Side-chain changes in a nanobody designed against an AraC family transcriptional regulator

The target is an AraC family transcriptional regulator from the Bacteroidota/Chlorobiota group.

Target sequence: MNIRIKNMVCDRCLLTVSRIFDELKINLSSLKLGEAVTDRETIPNSIFNKLKSKLSESGFEIIEDKNEVLVNSLKLELMKLARSEASPETRQKLSEHITKKFNRDYNSLAAIFSEMEMTTIGKYFIAQKVEYVKELLEYGELTLSEIAYRLGYSSVSHLSSQFKQLTGITPSAYKISPKTTRQPLDKV

Starting nanobody, numbered sequentially along the chain: QVQLVESGGGLVQAGGSLRLSCAASGNISSDHRMGWYRQTPGSQRELVATIEYSAYSPAGNTNYVDSVKGRFTISGDNAKNTVYLQMSSLKPEDTAVYYCNLLNVDRREGRLLKYWGQGTQVTVSS

Structure prediction before any mutation:
């Protein structure tokens, strides 16, 4: 059985969702961000209702709407790309990747995304890159120059300007006094 | 890519103690869960104890099945990716094959990867 799950957008979410399935004794053959695949084709309705309830208590929701599934899949791919060393450095490379991955016209996907999320794929992607910059700064293992290179920024100045625009403070200020609360990446 | 090496099993008398060890090698995420499961012939594997690590819980969050609370202690050396199960006040019903388990987060693919050790026999004589 393939179960699509909303708000499953962070690495720790994988461990939390796995625990919920284990508590209900539902064996998984696969678990990835946004998707759990069970070993069995069906789950008894009483257990499935408990699964929905326990997932909801942790802020997760099972998705049944086709466009909502598509938008959630777009968000997860954009988050993956934003964290990748092969992160697209241009809008054209981003659109080429998305078109290939989803086997659909980019403008069609962008229209659905914009209508459901009230923001653009491009703006969402940039926001995910900035969230990852926060994480890298908190770990303290990379210099700002190394972060800029890894994430496809043209310069440290470009990274700092974009970071300040979205967060209100410079990356250097963030590194000294980090706020460890990360914004939820998906509320809908 | 990841290997789990278990040690510390064996034969012990009821009331005795054993310490199991499991070392994980390979690329392990800072967000992961290690633990111990046990299995007797003809039964499913049963959870014994887990320790879960994250950026917000670097010392690790522990969890135990009720039947071992107060008798077993899971601990970890996260720098060595190693966990230990200190088993005390052992009972004949604790006799089983004990399996080390790792749930590792593949951040590049956004997947949870599950690994099992080969198992170590624990036998508690009456």
């Amino acid at each position: 059985m393939n179960i699509r799950i909303k708000n499953m957008v962070c690495d720790r979410c994988l461990l939390t969702v796995s625990r919920i399935f284990d508590e209900l004794k539902i064996n998984l053959s696969s678990l990835k961000l946004g998707e759990a695949v069970t070993d069995r084709e069906t789950i008894p309705n009483s257990i499935f209702n408990k699964l929905k309830s326990k997932l909801s208590e942790s802020g997760f929701e099972i998705i049944e709407d086709k466009n909502e599934v598509l938008v959630n899949s777009l968000k997860l791919e954009l988050m993956k790309l934003a964290r990748s060393e092969a992160s697209p450095e241009t809008r054209q490379k981003l659109s080429e990747h998305i078109t290939k991955k989803f086997n659909r016209d980019y403008n069609s996907l962008a229209a659905i995304f914009s209508e459901m999320e009230m923001t653009t794929i491009g703006k969402y992607f940039i926001a995910q890159k900035v969230e990852y910059v926060k994480e890298l700064l908190e770990y303290g293992e990379l210099t700002l120059s190394e972060i800029a290179y890894r994430l496809g920024y043209s310069s440290v100045s470009h990274l700092s300007s974009q970071f300040k625009q979205l967060t209100g403070i410079t990356p250097s200020a963030y590194k000294i006094s980090p706020k460890t609360t990360r914004q939820p990446l998906d509320k809908v | 890519q990841v290997q789990l090496v278990e040690s510390g099993g064996g034969l012990v008398q009821a009331g005795g103690s054993l310490r199991l060890s499991c070392a994980a090698s390979g690329n392990i995420s800072s967000d992961h869960r290690m633990g111990w499961y046990r299995q007797t012939p003809g039964s499913q594997r049963e959870l014994v104890a887990t320790i879960e690590y994250s950026a917000y819980s670097p010392a690790g969050n522990t969890n135990y099945v009720d039947s071992v609370k107060g008798r077993f202690t899971i601990s970890g050396d996260n720098a060595k990716n190693t966990v230990y199960l200190q088993m005390s006040s052992l009972k004949p019903e604790d006799t089983a094959v004990y399996y080390c388990n790792l749930l590792n987060v593949d951040r590049r693919e956004g997947r949870l990867l599950k690994y099992w050790g080969q198992g170590t026999q624990v036998t508690v004589s009456s």

None of these binders has been made or assayed, and all structures and binding effects are computed predictions.

The first candidate carries Y56I/L112G. Binder Y56, in CDR2, has no stable contact, whereas L112, in CDR3, packs against target L14, L15 and L31 and forms a backbone hydrogen bond with the last of these. Predicted affinity decreases, and the starting design remains the template. No reliable pose emerges. Glycine probably leaves the leucine patch uncovered, although the two changes are not separated.

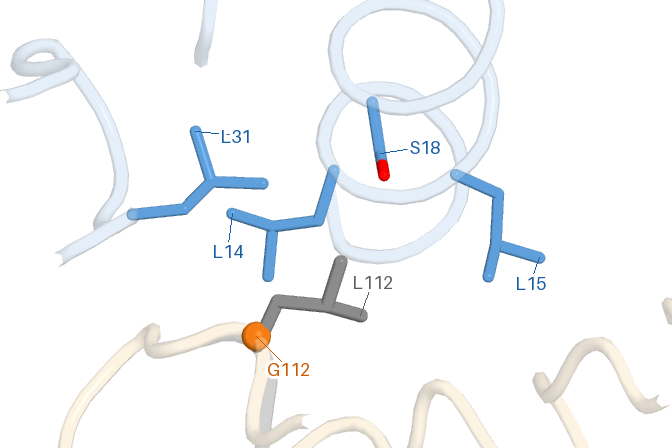
L112G near target L14, L15, S18 and L31, with the old side chain gray, the new one orange and target residues blue. Only one of the repeated predictions is pictured each time, with dashes for its possible hydrogen bonds; the discussion ignores those that don't recur across predictions.

D31T, in CDR1, replaces an aspartate lying close to the like charge of target D11. The candidate is superior by the score and becomes the template. T31 packs against target D11 and L15, while binder L112 loses its L15 contact. Relief of charge repulsion is the likely benefit.

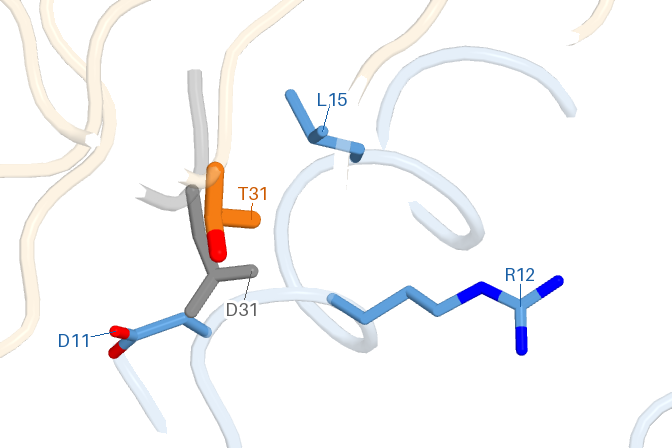
D31T beside target D11, R12 and L15.

S54E/L112F alters a CDR2 serine that grazes target R12 and the leucine that rests on target L14 and L31. Predicted affinity decreases sharply, and the binder cannot be placed with confidence. An aromatic ring may fit poorly where leucine sat, but the glutamate could also be responsible.

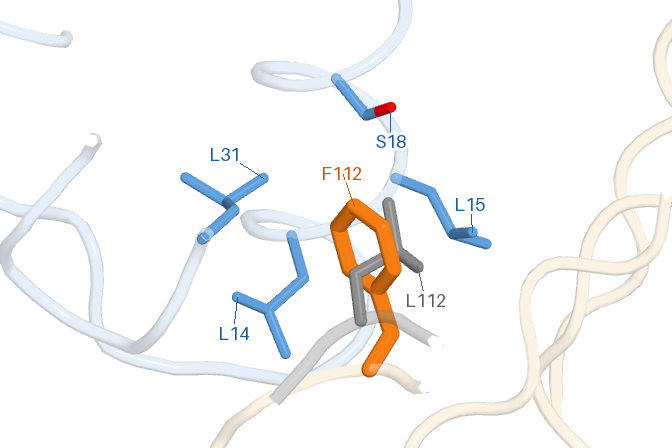
L112F near target L14, L15, S18 and L31.

T31L enlarges the residue packed against target D11 and L15. Predicted affinity is essentially unchanged, so threonine stays. The leucine also reaches target R12, and binder V105 shifts from target L14 to L15. That two different neutral residues serve equally well suggests that losing the negative charge matters more than adding surface.

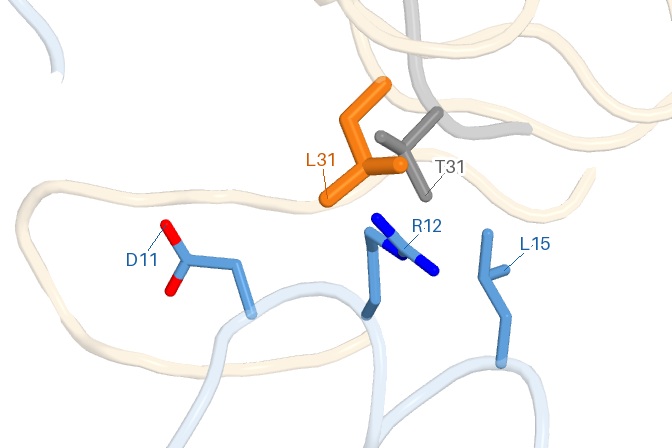
T31L beside target D11, R12 and L15.

In E52F/L112D, the outgoing CDR2 glutamate lies against target L15, and the outgoing leucine against target L14 and L31. This candidate is far inferior by the score and has no dependable pose. Burying a carboxylate among leucines should be costly, though the bulky F52 may contribute.

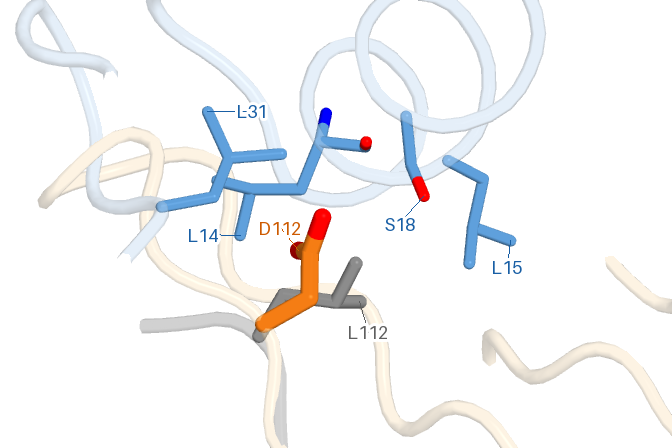
L112D laid onto the earlier design's pose, with target L14, L15, S18 and L31.

V105K/R107D changes two CDR3 residues: V105 packs on target D11 and L14, and R107 forms a salt bridge with D11. A large decrease in predicted affinity follows. The pose is uncertain, but either change could plausibly do harm, since one brings a charge to a nonpolar contact and the other sets an acid near an acid.

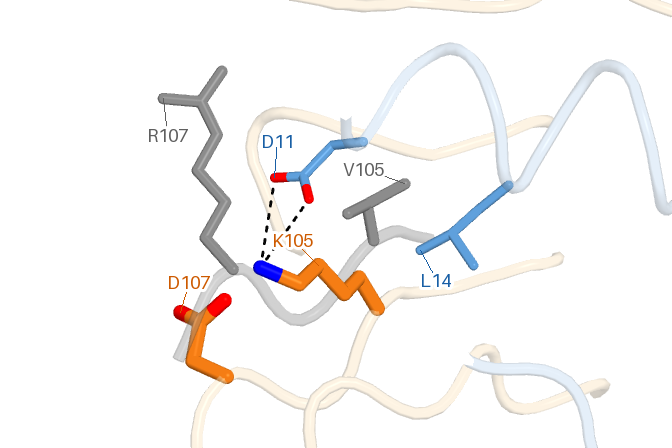
V105K/R107D near target D11 and L14.

G110A/R111N lies further along CDR3, where G110 makes a backbone hydrogen bond with target L33 and R111 packs against target K32. Predicted affinity decreases steeply. Both interactions survive, and A110 even adds packing on L33, so the contacts do not explain the loss. The loop may need a backbone conformation that suits glycine.

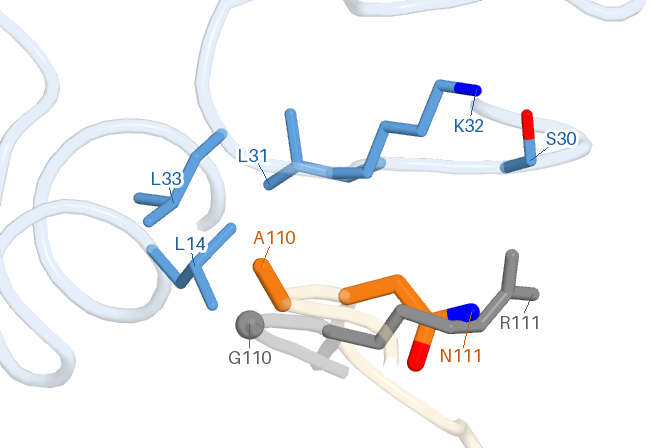
G110A/R111N with target L14, S30, L31, K32 and L33.

G110I changes only the glycine bonded to the backbone of target L33. It is much inferior by the score, and no credible pose is found. The loss here belongs to position 110 alone, supporting the inference that a side chain crowds the target or strains the loop.

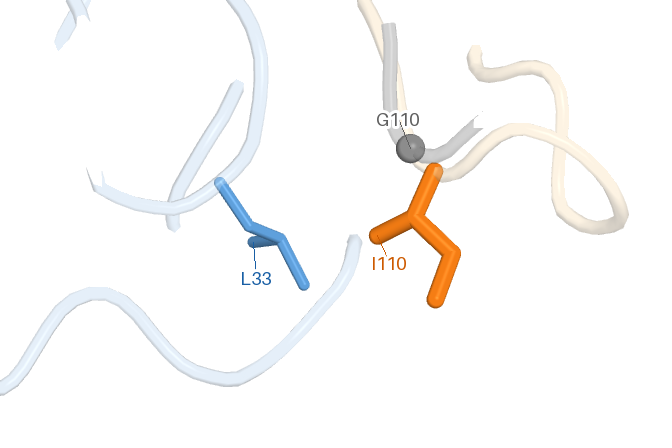
G110I next to target L33.

Y56F/L103M replaces a tyrosine that brushes target R182 and a CDR3 leucine packed on target L15. Predicted affinity holds roughly level, and the template is retained. F56 lightly touches target R12 and R182, and M103 only skims L15, S18 and D22. Binder R33 and Y37 gain hydrogen bonds to target S18 and D22, respectively, which may offset the looser packing.

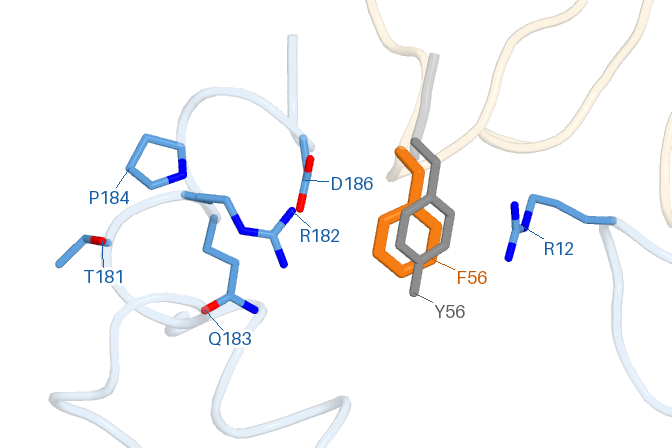
Y56F near target R12 and the stretch around R182.

G110L/L112H alters both residues whose backbones bond to the target, at its L33 and L31; L112 also packs on target L14 and L31. Predicted affinity decreases greatly, with no trustworthy pose. Losing the glycine may be sufficient explanation, and a polar histidine is also an unlikely match for the leucine patch.

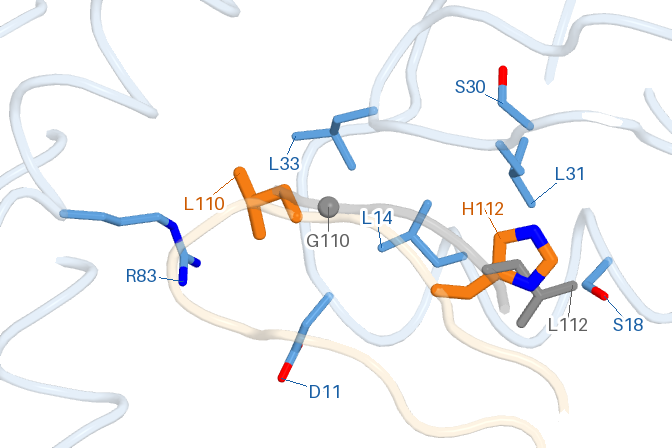
G110L/L112H with target L14, S18, L31, L33 and nearby residues.

R33Y/L103R removes a CDR1 arginine close to the like-charged target R19, along with the leucine on target L15. The result is inferior by the score. Yet Y33 packs on L15, and R103 forms a hydrogen bond to target S18 and a salt bridge to D22. These favorable-looking contacts leave the decrease unexplained, although confining a large charged side chain at 103 may carry a cost.

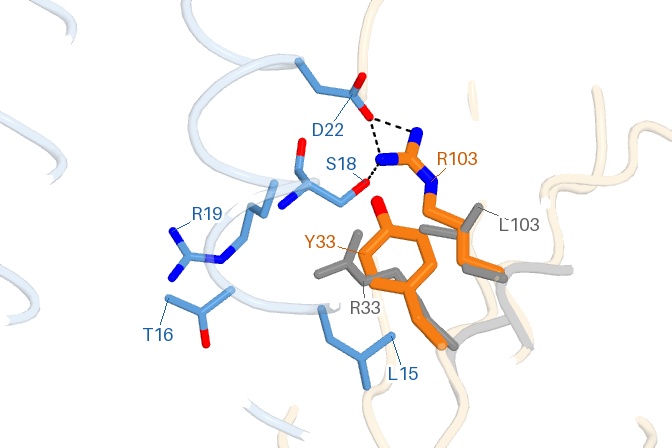
R33Y/L103R facing target L15, T16, S18, R19 and D22.

S54Y/Y56R changes two CDR2 residues that make only glancing contact, with target R12 and R182 respectively. Predicted affinity increases, and this candidate becomes the template. Y54 packs on target R12 and L15, while R56 just reaches E138 and Y139. The ring covering leucine and the nonpolar stem of arginine is a plausible source of the gain, but neither change is tested alone.

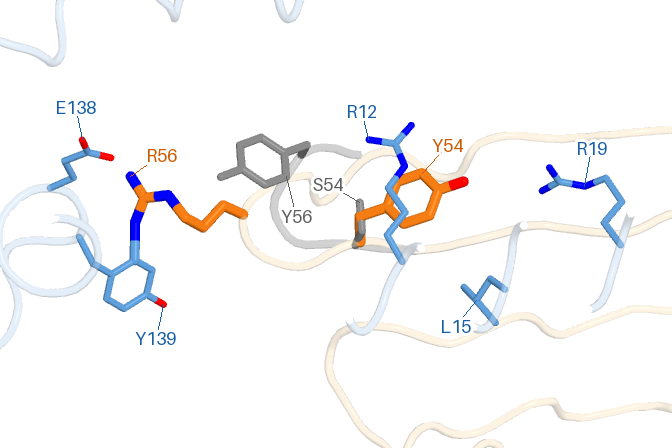
S54Y/Y56R with target R12, L15, R19, E138 and Y139, the old binder laid onto the new pose.

L103A/R107S shortens two CDR3 side chains. L103 packs on target L15, and R107 forms a salt bridge with target D11 but also lies near the positive R83. The candidate is superior by the score and is carried forward as the template. S107 hydrogen-bonds to D11, and A103 scarcely meets L15. Binder R33 gains contacts with target S18 and R19, and Y37 packs on target D22. Serine may preserve a bond to D11 without the repulsion, while alanine may let its neighbors settle closer.

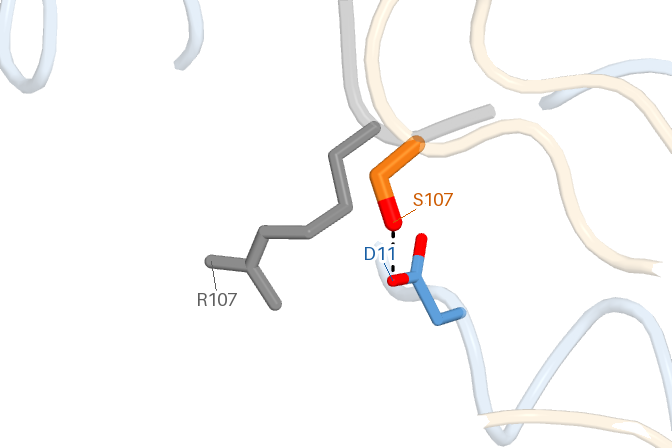
R107S beside target D11.

E52V removes a glutamate that packs on target L15 and now forms a salt bridge with target R19. Predicted affinity decreases. Valine hardly reaches L15, and binder T31 and R33 lose packing as well. Glutamate appears to supply both the length and the charge that suit this position.

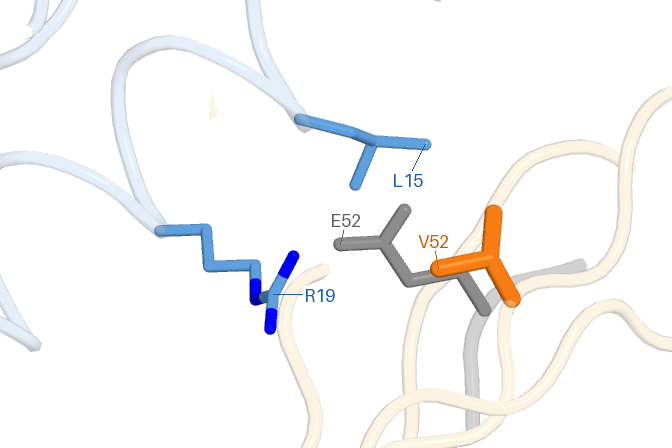
E52V near target L15 and R19.

R56L/R111V replaces two arginines. In the current template, R56 packs on and hydrogen-bonds to target Y139, and R111 lies against target K32. The candidate is equivalent by the score and is not adopted. L56 keeps only a faint contact with Y139, whereas V111 still packs on K32. Neither arginine seems essential, which makes the glycine the likelier cause of the earlier G110A/R111N loss.

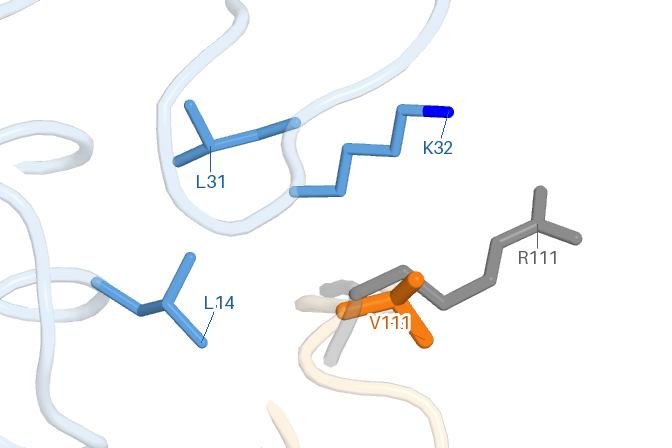
R111V with target L14, L31 and K32.

R33G deletes a side chain that hydrogen-bonds to target S18 and the L15 backbone, packs on R19 and forms a salt bridge with D22. Predicted affinity stays about the same, and the template stands. G33 makes little contact, while binder K114 gains a hydrogen bond to target S18. The arginine's many interactions may be offset by the cost of shedding water and of sitting near target R19.

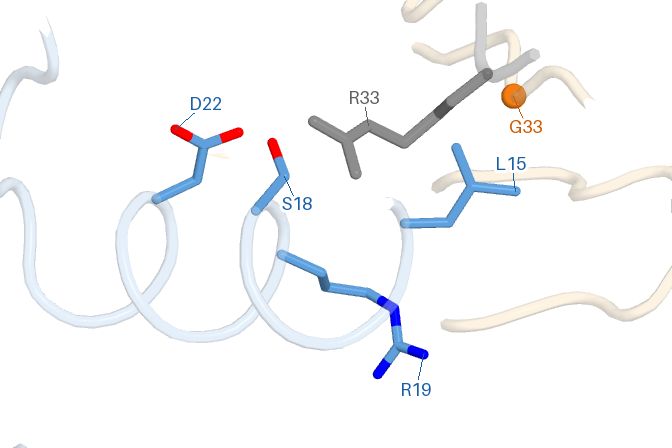
R33G opposite target L15, S18, R19 and D22.

Y54F/S107R changes the tyrosine on target R12 and L15 and the serine bonded to target D11. This pair is inferior by the score. F54 keeps the same packing, and R107 restores the D11 salt bridge together with the close approach to target R83. Renewed repulsion would fit the earlier gain with serine, though the missing tyrosine hydroxyl cannot be excluded.

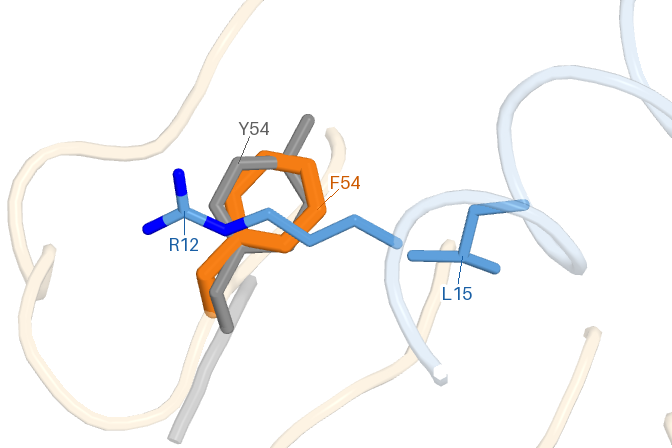
Y54F against target R12 and L15.

E52M/R108W replaces the glutamate that contacts target L15 and R19 and a CDR3 arginine that grazes target K80. Predicted affinity decreases markedly. M52 still packs on L15 but has no salt bridge, and W108 packs on target S84. Binder Y54 loses its contact with target L15, and Q44 its packing on target K25. The missing charge pair probably contributes, as with E52V, and tryptophan may add to the disturbance.

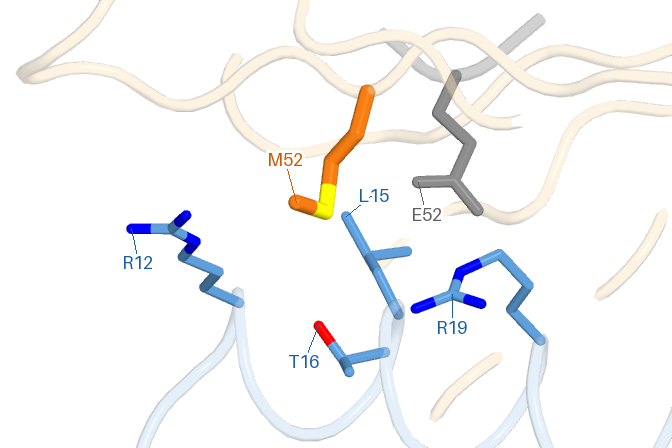
E52M near target R12, L15, T16 and R19.

The best design overall combines D31T/S54Y/Y56R/L103A/R107S. It is far superior to the starting nanobody by the score, and its interface is predicted with confidence.

Final sequence: QVQLVESGGGLVQAGGSLRLSCAASGNISSTHRMGWYRQTPGSQRELVATIEYYARSPAGNTNYVDSVKGRFTISGDNAKNTVYLQMSSLKPEDTAVYYCNLANVDSREGRLLKYWGQGTQVTVSS

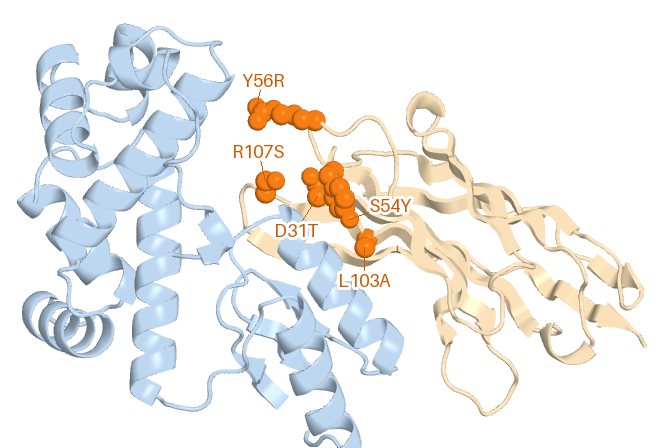
The final complex, with the target pale blue, the binder pale orange and side chains that differ from the start shown as orange spheres.

The predictions favor a binder that covers the nonpolar patch of target L14, L15 and L31 and matches the charges around it. Binder V105 and L112 cover this patch, while G110 and L112 form backbone hydrogen bonds with target L33 and L31. Glycine at 110 is strongly preferred. Every candidate replacing V105 or L112 also fares worse, although each carries a second change.

Around the patch, the predictions favor a neutral residue at binder position 31 near target D11, glutamate at 52 opposite target R19, and tyrosine at 54 over target R12 and L15. Alanine at 103 paired with serine at 107 is preferred to the original leucine and arginine. Positions 33, 56 and 111 appear more tolerant, despite their contacts. The changes to avoid are a side chain at 110, an acid facing target D11, loss of the glutamate at 52 and, less certainly, charges on the leucine patch or an arginine near target R83.